# Swapping side chains in an antibody against a DUF4864 protein

The target is a DUF4864 domain-containing protein from Roseobacteraceae: MRIKLMAVLMVGALAGPVQAQVTPPPEAPETAVQGIEDVIANQLDALRDRNVDLAFTYASPMIQRLFGGPENFGRMVSQGYPMVWNNASSRFVAQQDLGARILQQVMIQDATGGLHMLEYAMIQVDGAWKTDGVSVLPLPDVGV

The starting antibody Fv, with heavy (HC) and light (LC) chains each numbered sequentially: VH: QITLKESGPTLVKPTQTLTLTCTVSGFDVENYNIHWIRQPPGKALEWLGVIGFFDYKEYNAAFMSRLTITKDNSKNQVVLTMNNMDPVDTATYYCARTELTAHYFDYWGQGTLVTVSS VL: DIQMTQSPSSLSASVGDRVTITCKASQDITALLAWYQQKPGKAPKLLIYDAVIRYTGVPDRFSGSGYGTDFTFTISSLQPEDIATYFCQQDYDLPRTFGQGTKLEIK

In silico complex, binder last:
């Protein structure tokens, strides 16, 4: 079952077969807690749109202190992670849970069609997921 | 290939200022954080400080009153300056790097022994 | 500052032995710990980061485990080229701090 941030409304008002089910507690604050994939995707979208102010809000407090503000953060991404700055599409590959820190592998296709494997370090701050680091990994030997 | 190399004097007298240069190759220093770490003989490694993207710097509070780290992106060099050296500052000095958003040291220089004595 | 206490300080083992080194943090550092190998006269080399992740190119006989305050580094089958000093480093907070090292020898 694909759990979207919004798939809380399962029971339709249709007259057909009754979909009576034991409903888990509603994901009441679904819009208040974005999942790891959504945070990364939203940050990638913000960077693609050159909205560095928004992209900066997804960064952890440590990353924010490291760069001092959205402008410096944007320069860091554009110079140090050009495949992120110029991302065209992404696919979430693998995840490793280390407790308070989760590592999410993301395959990014840049605007030129190049493929890059990245590892996002994710932490929770006041219940919200934040990006706390990005590493570029070797691609698998697949001839791409 | 990625390399870092420390250079500078190996003998310094007490009260003098130490200047060490870390010269890097295989990457642009402006896109990485460069750290200085030292190891006194027979003791644990001590982190001294970091210089990062643009003007980002942090110093270990124990050394910050006499420590300055600067860099020259065009020369791929990072410079450690440590004032008022004392014999207890005798150590092997390393530079090491981290990616801009990572905290572990993926490459280290081979280190240079600095002796502080009369 | 976060204190890192490493044990043992030295260790002698035979080729093929399983070797275990421990590192204890003075406070909870989650999984933010790295292990390094340093051979005499050589640069330190990263082996393990985030307590459990092998760095690129590191042989699978090297492994790490732990979370919170207690961490373990293991060499599953000791090889002659593994003679070195091994040390841990916390990357949870500044200043970065290191264990005092474990000198590993082959007997």
């Amino acid at each position: 079952m694909r759990i979207k941030l919004m798939a809380v409304l399962m029971v339709g008002a249709l007259a057909g077969p009754v979909q009576a089910q034991v409903t888990p507690p509603p994901e009441a604050p679904e819009t208040a807690v974005q999942g790891i994939e959504d945070v990364i995707a939203n940050q990638l979208d913000a960077l693609r749109d050159r909205n560095v102010d928004l992209a900066f809000t997804y960064a952890s407090p440590m990353i924010q202190r490291l760069f001092g503000g959205p402008e410096n953060f944007g320069r860091m991404v554009s110079q140090g992670y050009p495949m992120v700055w110029n991302n065209a599409s992404s696919r979430f590959v693998a995840q490793q849970d280390l407790g308070a820190r989760i590592l999410q592998q993301v395959m990014i296709q840049d605007a030129t069609g190049g493929l890059h494997m990245l590892e996002y370090a994710m932490i929770q701050v006041d219940g919200a997921w934040k990006t706390d680091g990005v590493s570029v990994l070797p691609l698998p030997d697949v001839g791409v | 290939q990625i390399t870092l190399k420390e250079s500078g004097p190996t003998l310094v007298k007490p009260t003098q200022t130490l200047t060490l240069t870390c010269t890097v190759s295989g990457f642009d220093v402006e896109n990485y954080n460069i750290h200085w770490i030292r190891q006194p003989p027979g003791k644990a490694l001590e982190w001294l400080g970091v210089i990062g993207f643009f003007d980002y710097k942090e110093y270990n509070a124990a050394f910050m009153s006499r420590l300055t780290i600067t860099k020259d992106n065009s020369k791929n060099q990072v410079v450690l300056t440590m004032n008022n050296m004392d014999p207890v500052d005798t150590a092997t000095y390393y530079c090491a790097r981290t990616e801009l958003t990572a905290h572990y040291f993926d490459y280290w220089g081979q280190g240079t022994l600095v002796t502080v004595s009369s | 500052d976060i204190q890192m206490t490493q044990s043992p300080s030295s260790l002698s083992a035979s080729v093929g032995d399983r070797v275990t080194i421990t590192c204890k943090a003075s406070q909870d550092i989650t999984a933010l710990l790295a292990w390094y190998q340093q051979k005499p006269g050589k640069a330190p080399k990263l082996l393990i980061y985030d307590a459990v992740i092998r760095y690129t190119g590191v042989p699978d006989r090297f492994s790490g485990s732990g979370y919170g305050t207690d961490f373990t580094f293991t060499i599953s089958s000791l090889q002659p080229e593994d003679i070195a000093t091994y040390f841990c480093q916390q990357d949870y907070d500044l200043p970065r701090t290191f264990g005092q090292g474990t000198k590993l020898e082959i007997k």

Every structure and outcome here is a computed prediction, not a laboratory measurement.

## The light chain's polar contacts

The first design is LC Y49→S + LC D50→T, and its predicted affinity is severely compromised. At the start, LC Y49 hydrogen-bonds to target E119, while LC D50 rests against target L98 and forms a salt bridge with target R101. Serine lacks tyrosine's reach and threonine has no charge, so either swap could be responsible. The variant cannot be placed reliably on the target, and the starting antibody remains the working design.

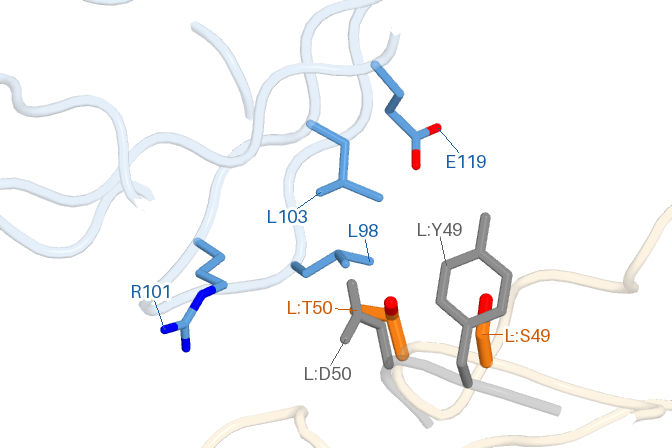
LC Y49→S + LC D50→T near target L98, R101, L103 and E119, with old side chains gray, new ones orange and target residues blue. These views use one predicted model apiece and draw its polar contacts as dashes; the text counts only contacts that most of the models share.

## CDR-H1, CDR-H2 and CDR-L2

The HC E30→D + HC N31→E variant is predicted to lose affinity. The original residues only graze the target, HC E30 at Q79 and HC N31 at Q79 and G80. Such faint contacts do not explain the loss, and the variant's binding position is uncertain.

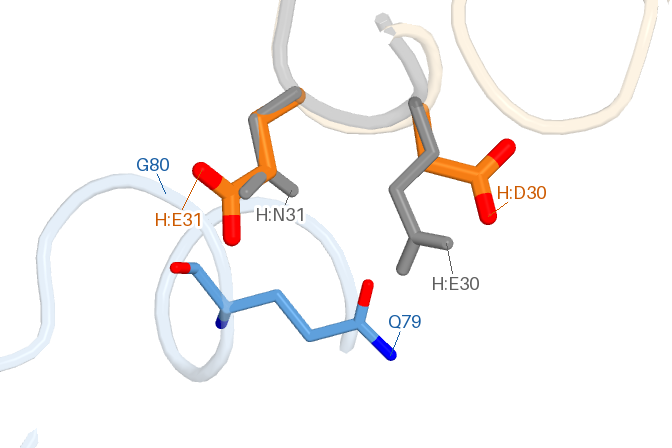
HC E30→D + HC N31→E, laid onto the earlier design's pose, beside target Q79 and G80.

With the working design as the baseline, HC F54→W leaves predicted affinity about level. Phenylalanine lies against target N72 and R75, whereas tryptophan keeps only the contact with R75. The larger ring seems to add nothing useful and is not kept.

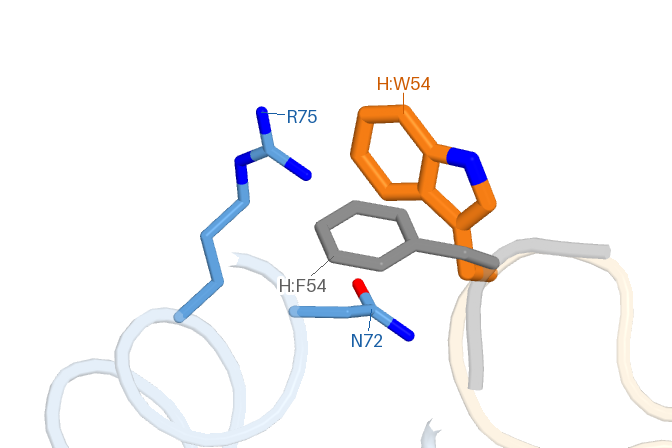
HC F54→W beside target N72 and R75.

Against the target, HC N31→D + HC F53→L is predicted to perform far worse than the working design. HC N31 is peripheral, but HC F53 nestles among target F67, R75, M76 and Q79. Leucine may fill this helical patch less well than a broad aromatic ring. However, the swaps come together, and there is no trustworthy model of the new complex.

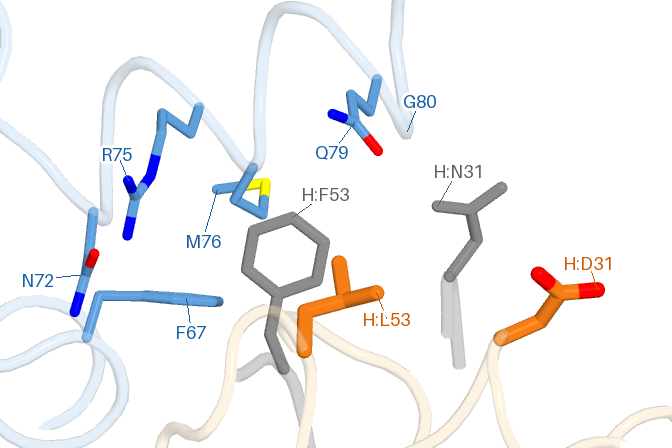
HC N31→D + HC F53→L with target F67, R75, M76, Q79 and G80.

For HC F54→Y + LC I53→K, computed affinity roughly matches the working design. The tyrosine preserves the contacts with target N72 and R75 and adds a hydrogen bond to R75. The lysine touches target L103, as isoleucine does, and hydrogen-bonds to target Q96. Surface hydrogen bonds compete with water, which may be why these bring no net gain. Neither swap is kept.

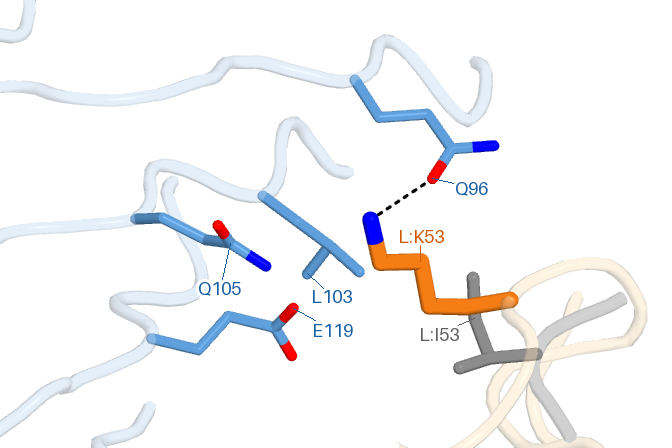
LC I53→K among target Q96, L103, Q105 and E119.

HC F54→E gives a better predicted binder and becomes the working design. The ring's contacts with target N72 and R75 give way to a salt bridge with R75, suggesting that this arginine is better served by an opposite charge than by an aromatic neighbour. Elsewhere, HC N31 gains a hydrogen bond to the backbone of target Q79, LC Y49 settles against target E119, and LC Y67 loses its hydrogen bond to the backbone of target A100.

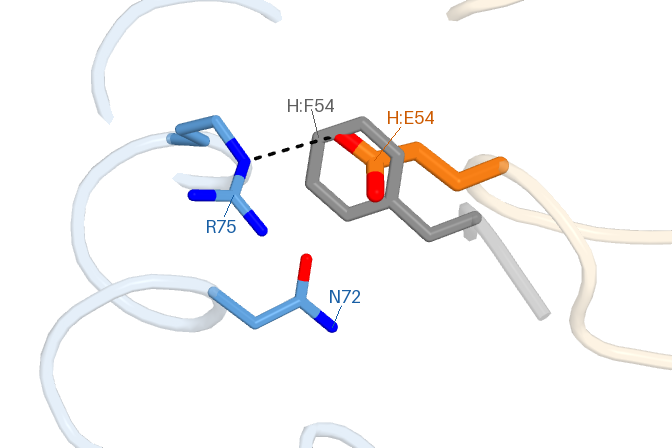
HC F54→E beside target N72 and R75.

Predicted affinity for LC D50→P is badly compromised. Proline cannot reproduce aspartate's salt bridge with target R101, and it also restricts the backbone, which may distort CDR-L2 beside target L98. That remains an inference, since the variant has no dependable modelled placement.

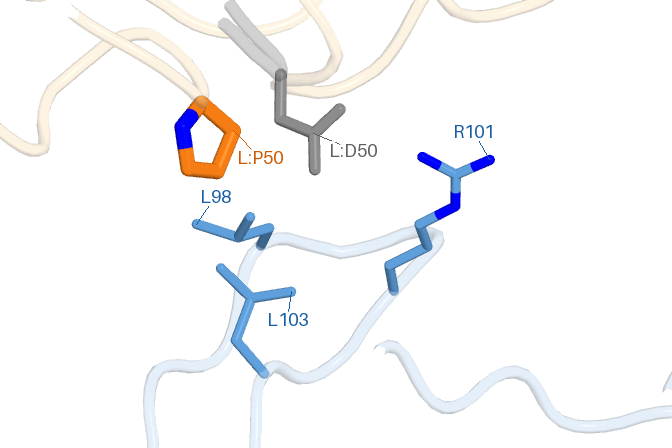
LC D50→P near target L98, R101 and L103.

The HC F53→L + LC D50→A variant suffers a large predicted loss of affinity. It removes both the ring that meets target F67, R75, M76 and Q79 and the acid beside target L98 and R101, and its own contacts are uncertain. Both designs containing HC L53 fare very poorly, which casts suspicion on that swap without isolating it.

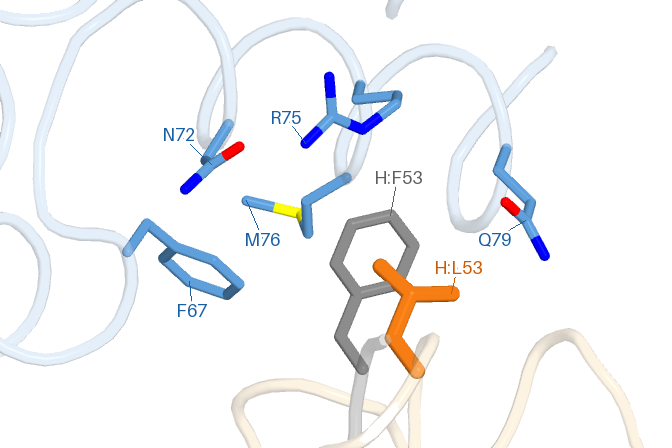
HC F53→L among target F67, N72, R75, M76 and Q79.

Relative to the working design, HC Y56→M lowers expected affinity. Tyrosine sits against target L66, while methionine only brushes L66 and F67. The hydrogen bond from HC N31 to target Q79 also disappears. A flat, rigid ring probably covers this hydrophobic spot better than a flexible chain, and tyrosine stays.

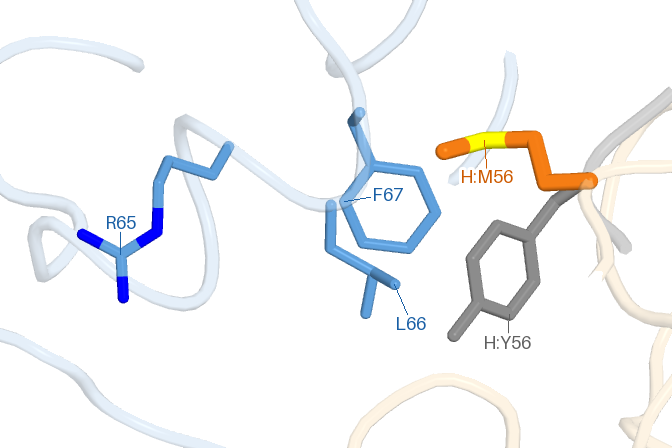
HC Y56→M beside target R65, L66 and F67.

## CDR-H3 and the neighbouring light chain

HC E99→R is predicted to perform far worse than the working design. Glutamate lies along target S135 and hydrogen-bonds to the backbone of target V136. Arginine finds no steady partner, and the antibody shifts. CDR-H2 picks up contacts with target F67, G68 and N72, but HC L100 leaves target M76 and HC N31 loses its hold on target Q79 and G80. The long, positive side chain appears to fit poorly beside this strand.

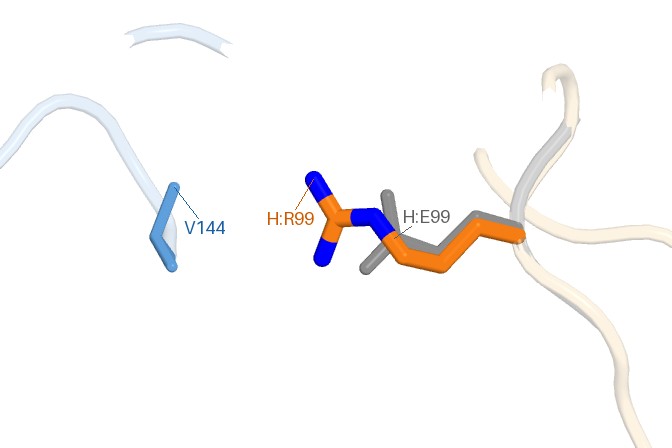
HC E99→R, with the old binder laid onto the new pose and target V144 drawn.

With HC E99→Q, computed affinity increases greatly, and the swap joins HC E54 in the working design. Glutamine retains the contact with target S135 and the hydrogen bond to the V136 backbone, and now also fits against V136. HC N31 loses contact with target G80. Glutamine is nearly glutamate's shape but neutral, so it plausibly costs less to remove from water. Its amide can also donate hydrogen bonds as well as accept them.

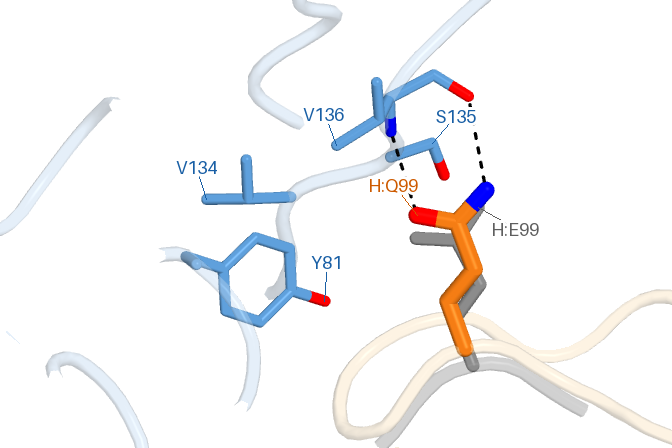
HC E99→Q beside target Y81, V134, S135 and V136.

HC L100→F makes little difference to predicted binding. Leucine contacts target M76, and phenylalanine reaches G80 as well. The hydrogen bond to target Q79 passes from HC N31 to the backbone of HC E30, while LC T56 gains contacts at target P138 and P140. Added contact need not mean a better design, and leucine stays.

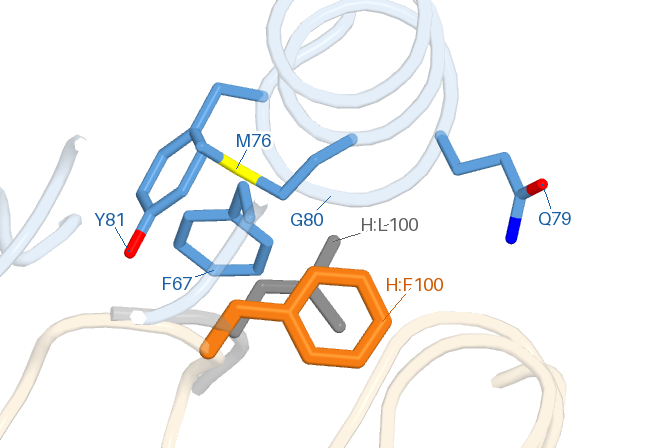
HC L100→F among target F67, M76, Q79, G80 and Y81.

Predicted affinity for LC D50→Y is essentially unaltered. In the current working design, the aspartate touches target L98 and sits near the like charge of target E119, with no salt bridge to R101 evident. Tyrosine lies against target L98 and L103, and LC Y67 gains contact with target G99 and a hydrogen bond to the A100 backbone. A negative charge thus seems dispensable here, at least when a ring supplies other contacts. The swap is not carried forward.

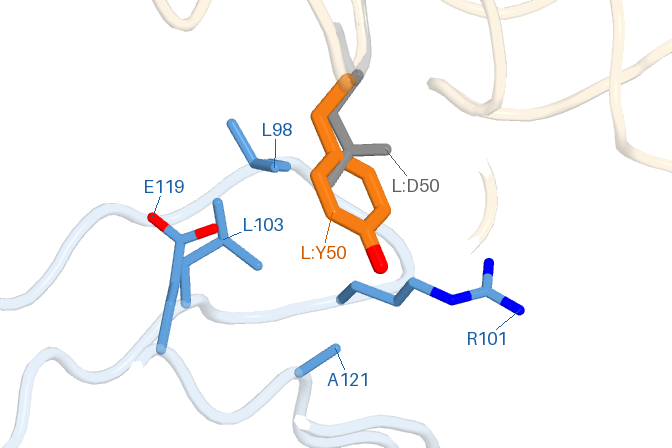
LC D50→Y with target L98, R101, L103, E119 and A121.

The LC D50→V + LC Y55→M variant is expected to lose a great deal of affinity. Valine keeps aspartate's contact with target L98 and adds L103, while methionine meets target P138 as tyrosine does. The antibody shifts, and LC T56 gains contacts at target P138 and P140. These contacts do not account for the loss, and neither swap can be blamed alone.

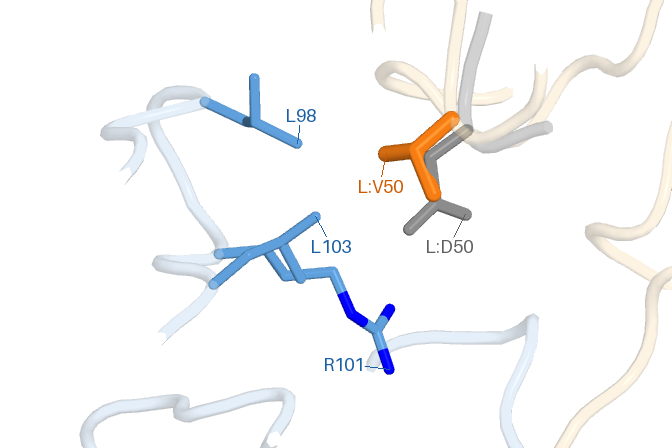
LC D50→V near target L98, R101 and L103.

Compared with the working design, HC Q99→I + LC Y49→H sharply lowers predicted affinity. Isoleucine's side chain cannot make glutamine's hydrogen bond to the target V136 backbone, and histidine may be too short to replace tyrosine at target E119. Either could matter, but the modelled complex is too uncertain to tell.

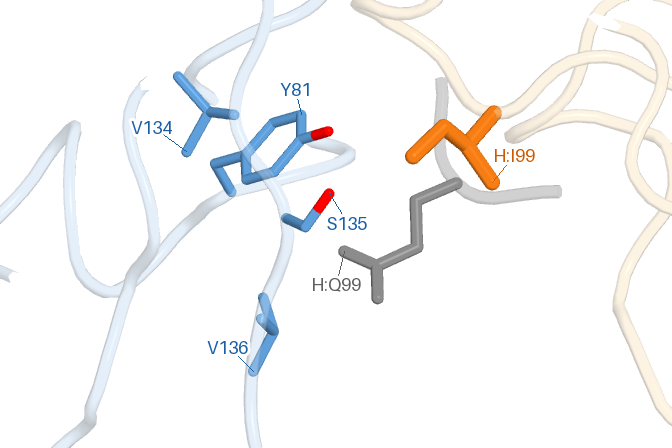
HC Q99→I beside target Y81, V134, S135 and V136.

HC T101→L + HC H103→R yields a better predicted binder, and both swaps are kept. Threonine sits among target I63, F67, M76 and G133, with hydrogen bonds to Y81 and the V134 backbone. Leucine keeps those neighbours and also presses against Y81 and V134, hydrogen-bonding to both through its own backbone. HC H103 only skims target M62 and R101, and its replacement brings a positive charge near target R101, which is normally unfavorable. HC N31 regains target G80, and LC Y67 hydrogen-bonds to the backbone of target A100. Better filling of a hydrophobic pocket is a plausible explanation, but neither swap is tested alone.

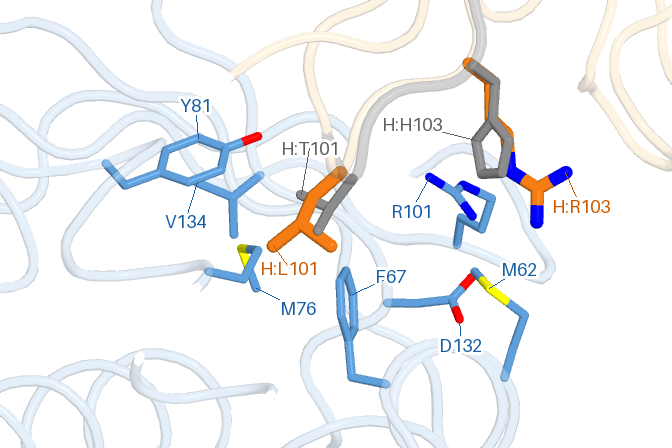
HC T101→L + HC H103→R among target M62, F67, M76, Y81, R101 and V134.

## The whole interface

The best design combines HC F54→E + HC E99→Q + HC T101→L + HC H103→R. It is predicted to bind far better than the start, and its interface is modelled with confidence.

Its sequence is: VH: QITLKESGPTLVKPTQTLTLTCTVSGFDVENYNIHWIRQPPGKALEWLGVIGFEDYKEYNAAFMSRLTITKDNSKNQVVLTMNNMDPVDTATYYCARTQLLARYFDYWGQGTLVTVSS VL: DIQMTQSPSSLSASVGDRVTITCKASQDITALLAWYQQKPGKAPKLLIYDAVIRYTGVPDRFSGSGYGTDFTFTISSLQPEDIATYFCQQDYDLPRTFGQGTKLEIK

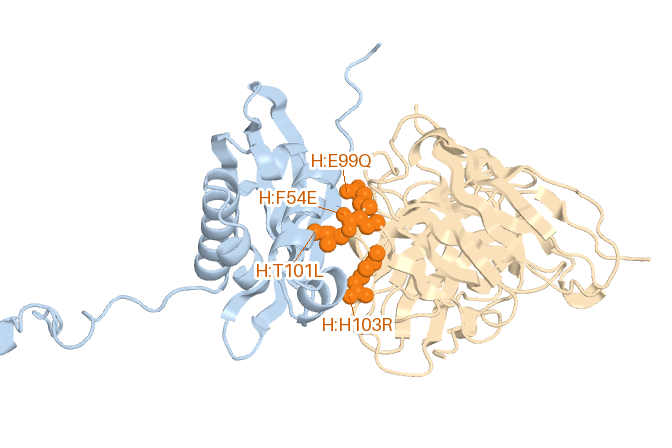
The final complex, with the target pale blue, the binder pale orange and side chains that differ from the start as orange spheres.

In CDR-H3, the predictions favor a neutral amide at HC 99 to meet the target strand at S135 and V136. They also favor leucine at HC 101 in the pocket lined by target I63, F67, M76 and Y81, though only as tested with HC R103. At HC 100, either leucine or phenylalanine covers target M76.

Along the target's helices, the predictions favor an acid at HC 54 facing target R75, tyrosine at HC 56 against target L66, and probably the aromatic ring at HC 53. On the light chain, they support retaining LC Y49 beside target E119, although its replacements appear only in pairs, and either aspartate or tyrosine at LC 50.

The predictions argue against arginine at HC 99, methionine at HC 56 and proline at LC 50. Paired swaps that put threonine, alanine or valine at LC 50 also fare very poorly. Extra bulk or an added surface hydrogen bond is not enough by itself: the predicted gains go with side chains whose charge and shape suit their immediate neighbours on the target.